Reshaping a helical minibinder against a Pseudomonas DUF3077 protein

The binder covers a largely helical surface of its target, a DUF3077 domain-containing protein from Pseudomonas. Leucines, valines and small residues make up much of this surface, with charged side chains around them and a short loop at one end. The binder is a three-helix miniprotein of 84 residues. All structures and binding effects described here come from computer prediction, not from measurements at the bench.

Target sequence: MTDLSNGYTTAGVATFLDMYRVQPGIPFERVLEEVSVILGCVRELSEQEQVNPVSITALHYLSAMAKALLNDLEVGRNSVH

Starting binder sequence: MSEEIKKYKQALKDGKEKVKEIISSNLEDFTKKETIELMKKFVEVMIKKLKALIKILKDEEAKKAAEKALKTGKEALEVTEKKQ

Predicted complex (target, then binder):
């Protein structure tokens, strides 16, 4: 059960936007790199002066994705005992 | 008579359009403030989760990725605070 590579992977149980699910078996490093990218996108959105529905929708999707990734990561970590 | 009814209907229509304009304008302003606040709250939650993960992660590559994400999150938080 314990991987000799010391790598944990996603559980594949977190869903978001009532439509998507995190894929199982994604290495934690890859998930955390994606979270970094998502946070960078949020930084860019907050720097824009635009006031429009696109920015709100992008934030909604990006935040849902990032939260699901970290929640699934937490489940995957807890599932390896 | 007919003209009086038409004038009354026009006044109601004008009132509805004025309310619609006020709501639309306030919604855009409220949406901007709400969007920035939501960004800040989201980033604060992510920073908290990343800090917790860094404390317990044993995989060095995952830990480095979490630290990079934390740095990006702190930068995003700083920007959202400047925009408030």

Each step makes one or more substitutions in the binder and compares the result with the parent sequence, meaning the best design up to that point.

Step 1. The substitution p.Ala62Tyr is predicted to diminish binding sharply. Binder Ala62, on helix 3, only grazes target Phe28, Glu29 and Leu32. With tyrosine there, the binder cannot be placed reliably on the target, which suggests that the space beside this alanine is too small for an aromatic ring. The starting design remains the parent sequence.

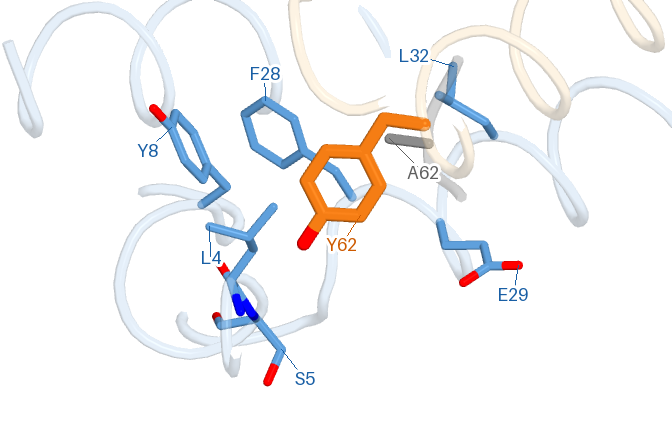
Close-up of p.Ala62Tyr, with the old side chain in gray, the new one in orange and target residues, including Phe28, Glu29 and Leu32, in blue. In every panel, a dashed line is a polar contact in that particular model; the text goes by what most predictions agree on, which may be fewer bonds.

Step 2. With p.Phe42Ile, the design underperforms in silico. Binder Phe42 extends from helix 2 to rest against target Leu39, Val42, Ser63 and Ala66. Isoleucine is also hydrophobic, but it is shorter and branches near the backbone, so it probably cannot cover the same patch. No dependable complex emerges, and phenylalanine stays.

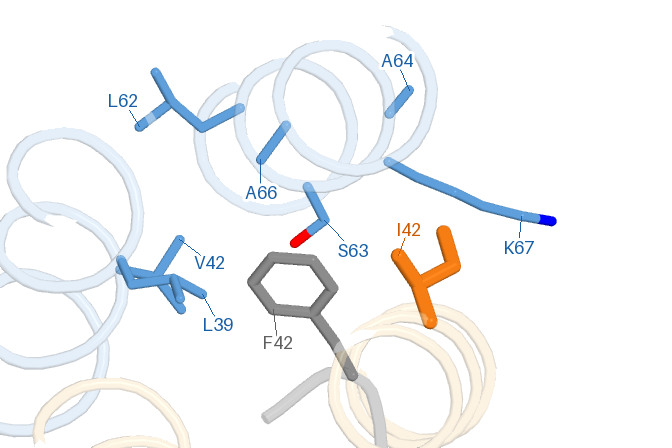
The p.Phe42Ile site among target residues including Leu39, Val42, Ser63 and Ala66.

Step 3. The pair p.Glu28Ile/p.Leu57Met underperforms the parent sequence in silico. Both positions lie in binder loops, with Glu28 brushing target Val51 and Leu57 brushing target Phe28 and Leu32. The variant's placement is uncertain, and such faint contacts do not reveal which substitution is responsible. Neither is kept.

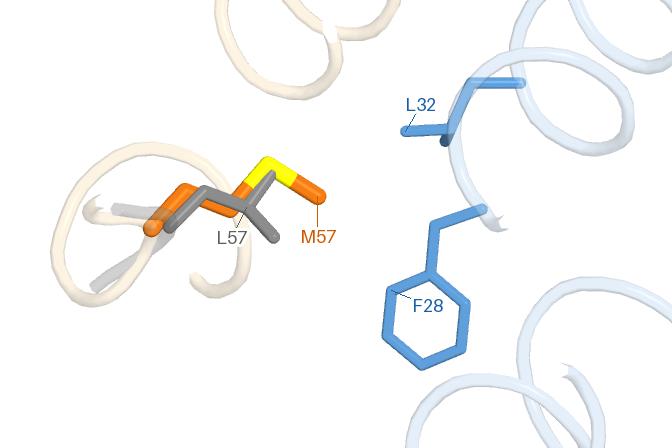
The p.Leu57Met substitution beside target Phe28 and Leu32.

Step 4. Introducing p.Ile23Glu is predicted to boost binding. Neither residue holds a consistent contact with the target from this position on helix 1, so the contacts do not explain the gain. Glu23 becomes part of the parent sequence.

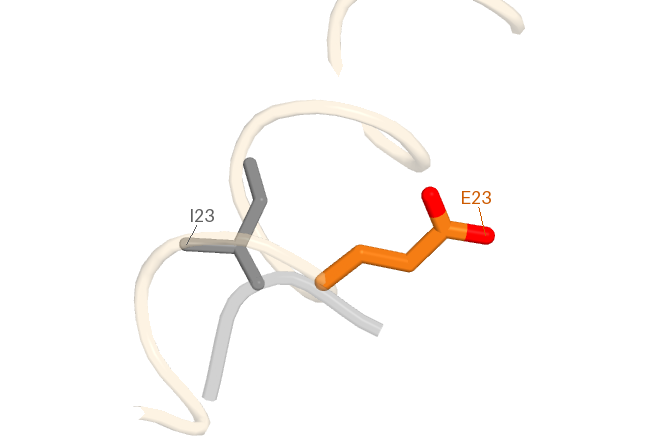
Close-up of p.Ile23Glu, with no target residue near enough to be drawn.

Step 5. Applied to the new parent sequence, p.Phe42Ile underperforms in silico by a wide margin. The binder's phenylalanine here touches target Lys67 as well as Leu39, Val42, Ser63 and Ala66, and replacing it again leaves no trustworthy model of the complex. A loss in both backgrounds suggests that the patch needs the ring's shape as well as its hydrophobicity. Phe42 is retained.

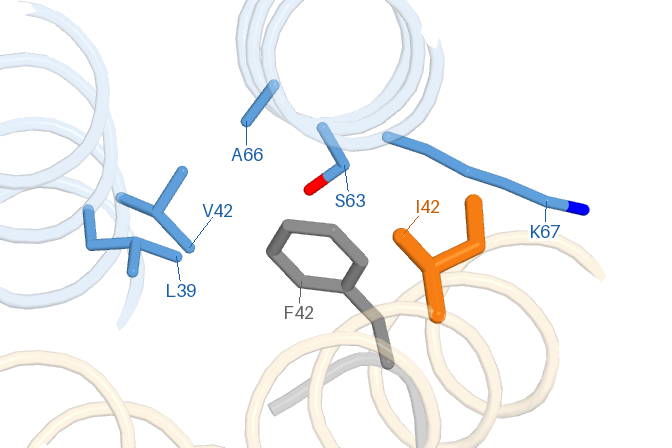
The p.Phe42Ile substitution with target Leu39, Val42, Ser63, Ala66 and Lys67.

Step 6. The p.Lys32Ala variant outperforms the parent sequence in silico. On helix 2, binder Lys32 hydrogen-bonds to the backbone of target Glu49 and leans on target Val51, which alanine hardly reaches. Elsewhere, binder Thr35, Ile36 and Leu53 gain contact with target Ile56, Val51 and Leu32, respectively. Binder Thr31 leaves target Ile56, and binder Phe42 and Met46 leave target Lys67. The benefit may come from this resettling of the helix. Ala32 is carried forward.

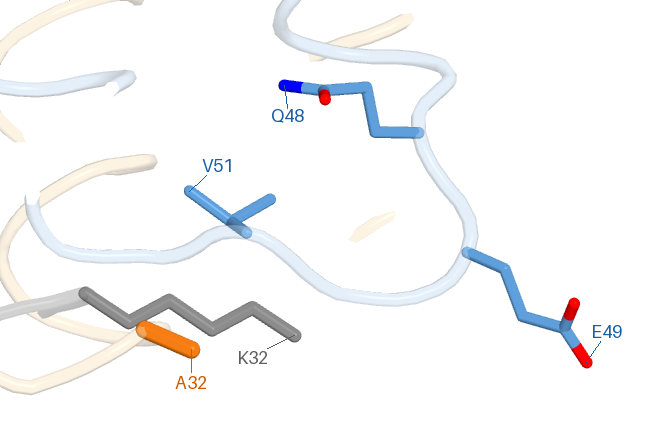
The p.Lys32Ala site next to target Gln48, Glu49 and Val51.

Step 7. Predicted binding is greatly diminished by p.Ala76Trp. Binder Ala76, on helix 3, sits against target Arg43, and the tryptophan variant finds no convincing placement. An alanine at an interface often marks a place where helices approach closely, so the large indole probably has no room. The substitution is dropped.

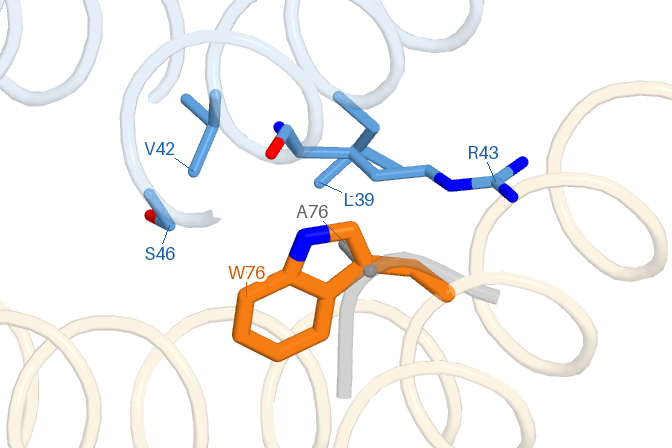
Close-up of p.Ala76Trp with target Leu39, Val42, Arg43 and Ser46.

Step 8. The substitution p.Lys49Arg is predicted to boost binding. Binder Lys49, on helix 2, lies against target Leu70. Arginine keeps that contact and adds a hydrogen bond to target Asn71 and a salt bridge to target Glu74, although binder Leu53 loses touch with target Leu32. The longer side chain and its broad guanidinium group plausibly reach polar partners that lysine misses. Arg49 enters the parent sequence.

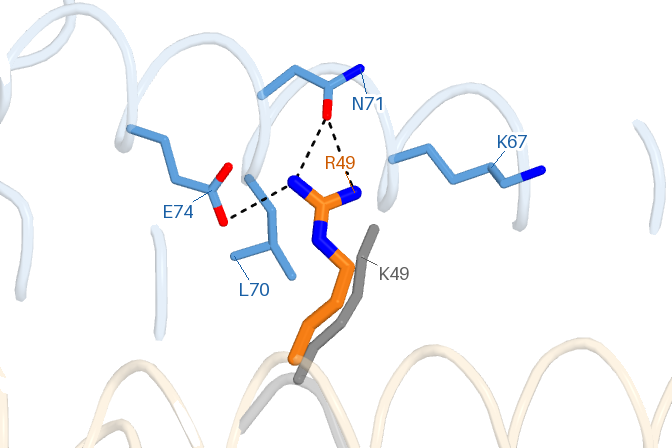
The p.Lys49Arg substitution facing target Lys67, Leu70, Asn71 and Glu74.

Step 9. Together, p.Ala32Lys/p.Met39Leu underperform heavily in silico. The restored lysine only skims target Val51 and Ile56. Binder Met39, on helix 2, spans target Val42, Leu45, Ser46 and Leu59, of which leucine retains just Val42 and Leu59. Binder Ile36 also parts from target Ser46. Losing methionine's long, flexible chain is a plausible cause, but this step alone cannot separate the substitutions. Both are discarded.

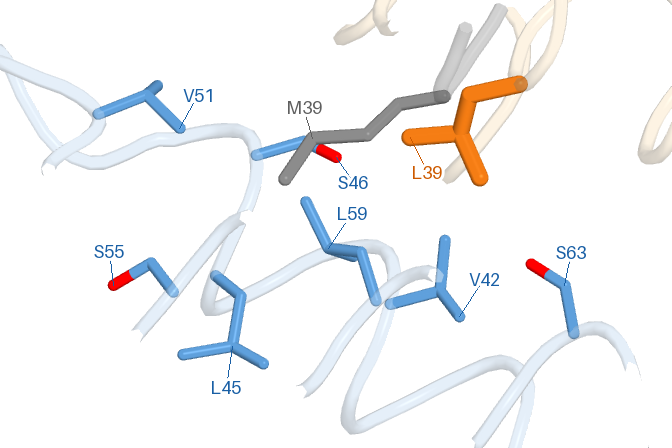
The binder's p.Met39Leu substitution amid target residues including Val42, Leu45, Ser46 and Leu59.

Step 10. On its own, p.Ala32Lys leaves predicted binding about the same. Lysine recovers its contacts with target Val51 and the Glu49 backbone. Binder Phe42 regains target Lys67 and binder Lys83 hydrogen-bonds to the backbone of target Glu47, while binder Ile36 loses target Ser46. Alanine's earlier advantage therefore seems to depend on context, and the loss in step 9 points to p.Met39Leu, at least alongside this lysine. The parent sequence keeps Ala32.

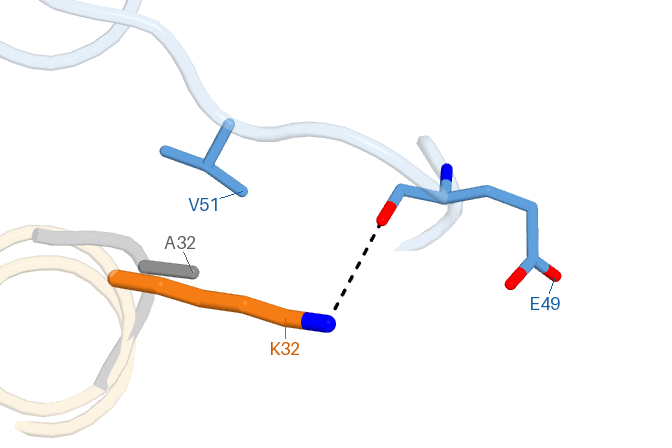
Close-up of p.Ala32Lys beside target Glu49 and Val51.

Step 11. The p.Glu75Val variant strongly underperforms in silico. Binder Glu75, on helix 3, forms a salt bridge with target Arg43, whereas valine touches target Gly40 and the binder shifts position. Binder Val19 and Glu23 now meet target Lys67, the latter through a salt bridge, while binder Leu53 and Glu61 leave target Leu73 and Glu29, respectively. The original charge pair probably helps hold helix 3 in register, and Glu75 stays.

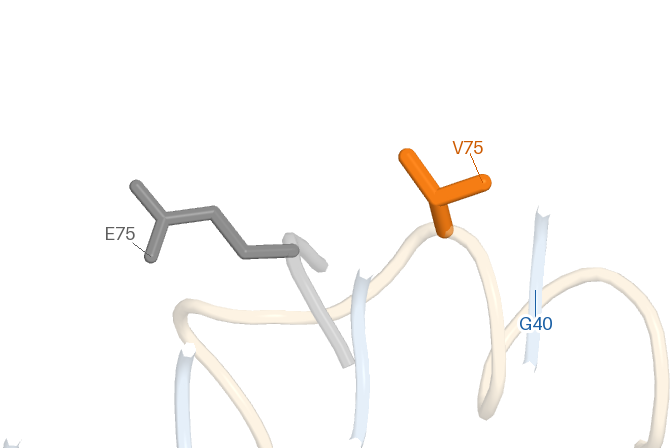
The p.Glu75Val substitution near target Gly40, with the old binder overlaid on the new pose.

Step 12. Combining p.Ile5Glu/p.Arg49Ile is predicted to boost binding. Binder Ile5, on helix 1, has no lasting target contact, but glutamate there forms a salt bridge with target Arg77, despite lying near the like-charged target Glu74. Binder Ile49 still rests on target Leu70 while giving up arginine's bonds to target Asn71 and Glu74. Target Glu74 instead meets binder Leu12 and pairs with binder Lys9, which also comes near the like-charged target Arg77. Binder Phe42 loses target Leu39, and binder Leu53 loses target Leu73. Closer engagement of helix 1 may outweigh these costs, though neither substitution can be credited alone. Both are carried forward.

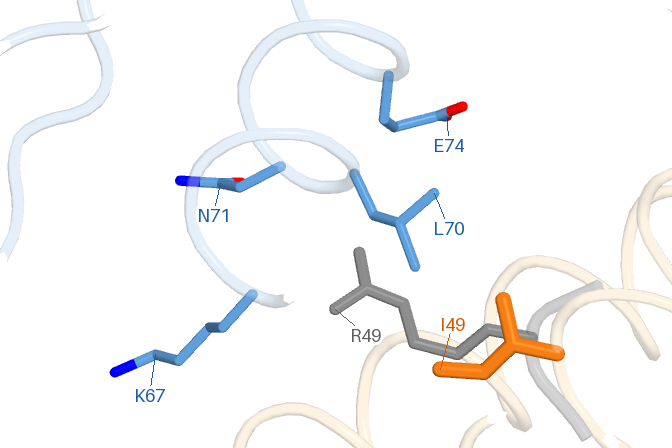
The p.Arg49Ile site with target Lys67, Leu70, Asn71 and Glu74.

Step 13. With p.Glu23Val, binding is predicted to diminish. In the current parent sequence, binder Glu23 lies against target His60 and Ala64 and forms a salt bridge with target Lys67. Valine keeps the packing and adds a backbone hydrogen bond to His60, but cannot pair with the lysine. Binder Thr35 gains target Ser55 and binder Val79 gains target Arg43, while binder Leu38 loses target Leu59. Glutamate has now fared better than both isoleucine and valine, suggesting that its charge suits this position, and it is retained.

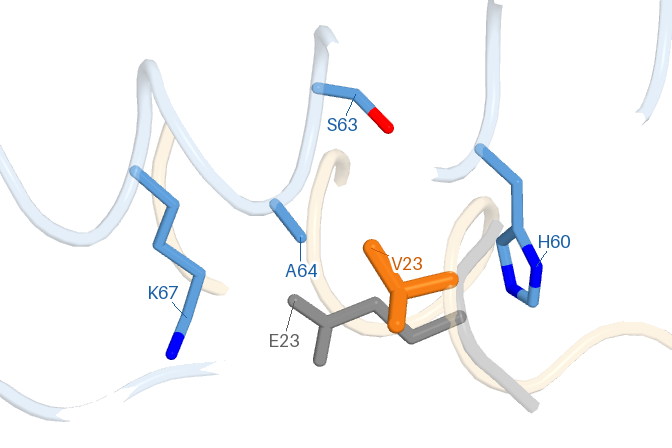
Close-up of p.Glu23Val with target His60, Ser63, Ala64 and Lys67.

Step 14. The substitution p.Lys16Tyr performs on a par with the parent sequence in silico. From helix 1, either side chain lies along target Lys67 and Asn71 and hydrogen-bonds to the asparagine. Each offers a carbon-rich body with a polar tip, which may be all this site asks for. Binder Lys16 stays.

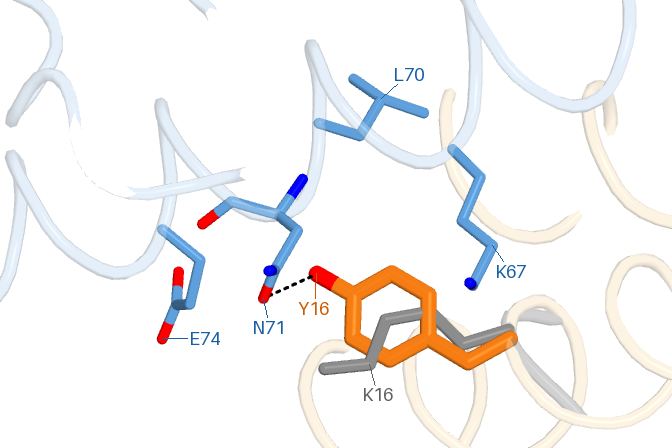
The p.Lys16Tyr substitution alongside target Lys67, Leu70, Asn71 and Glu74.

Step 15. Predicted binding is essentially unchanged by p.Val79Ala. Binder Val79, near the end of helix 3, touches target Ser46 and Glu47, while alanine reaches only Glu47. This particular contact with the serine appears to contribute little. The parent sequence keeps valine.

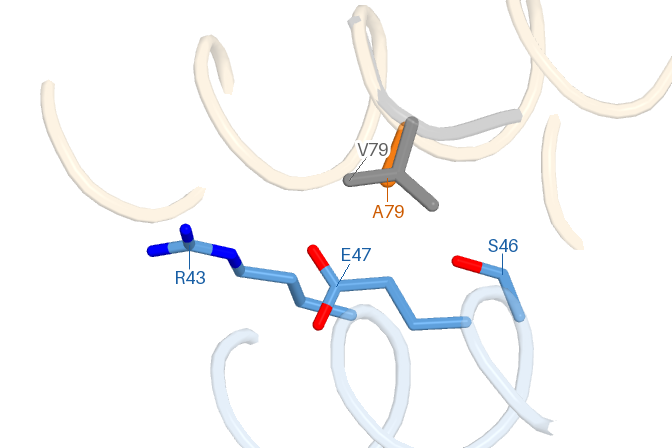
The p.Val79Ala site near target Arg43, Ser46 and Glu47.

Step 16. Introducing p.Phe42Tyr is predicted to diminish binding severely. Binder Phe42 now nestles among target Ile38, Val42, Leu59, Ser63 and Ala66. Tyrosine adds only a hydroxyl, yet the complex can no longer be modelled with confidence. That group probably crowds the mostly nonpolar pocket or is buried without a hydrogen-bonding partner. Phenylalanine remains.

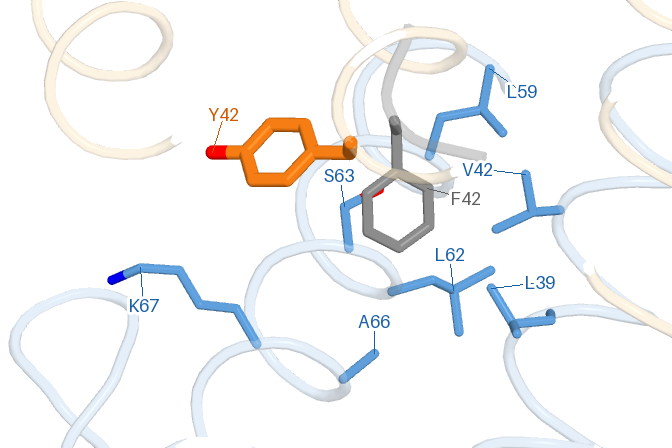
Close-up of p.Phe42Tyr among target residues including Val42, Leu59, Ser63 and Ala66.

Step 17. In the current background, p.Ala76Trp underperforms markedly in silico. Binder Ala76 still abuts target Arg43, and tryptophan once more yields no reliable arrangement of the two proteins. The intervening substitutions on helices 1 and 2 apparently create no room here, so alanine is kept.

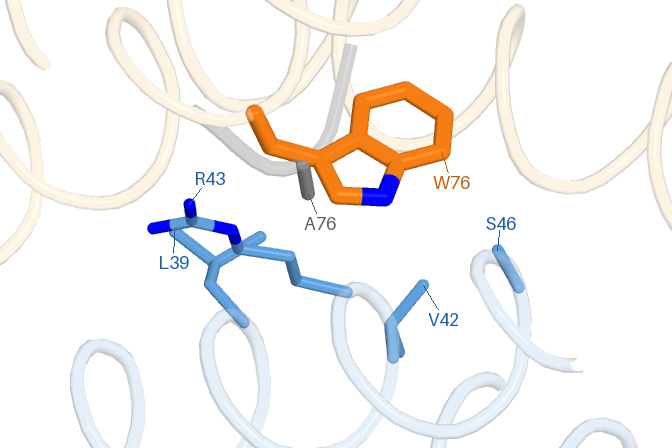
The p.Ala76Trp substitution beside target Leu39, Val42, Arg43 and Ser46.

The best design overall is the one from step 12, which differs from the start by p.Ile5Glu/p.Ile23Glu/p.Lys32Ala/p.Lys49Ile. It far outperforms the starting design in silico, and its interface is predicted with confidence.

Final binder sequence: MSEEEKKYKQALKDGKEKVKEIESSNLEDFTAKETIELMKKFVEVMIKILKALIKILKDEEAKKAAEKALKTGKEALEVTEKKQ

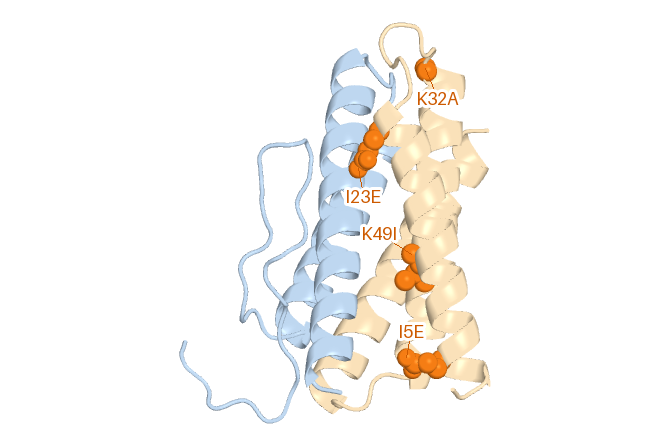
The whole final complex, with the target in pale blue, the binder in pale orange and the side chains that differ from the start as orange spheres.

Against this target, the predictions favor a closely fitted hydrophobic centre on binder helix 2. Position 42 does best with phenylalanine, set against target Val42, Leu59, Ser63 and Ala66. Position 39 appears to need methionine's reach toward target Leu45 and Ser46. On helix 3, the favored residues beside target Arg43 are a small alanine at 76 and a salt-bridging glutamate at 75.

Around that centre, the predictions favor complementary charges on helix 1, with binder Glu23 facing target Lys67. Binder Glu5, facing target Arg77, is supported only in combination with binder Ile49 on target Leu70. There is more latitude at binder position 16 (lysine or tyrosine) and position 79 (valine or alanine), while alanine at 32 matches or outperforms lysine. The modelled results argue against bulky aromatics at 62 and 76, isoleucine or tyrosine at 42, probably leucine at 39, and branched hydrophobic residues in place of the glutamates at 23 and 75.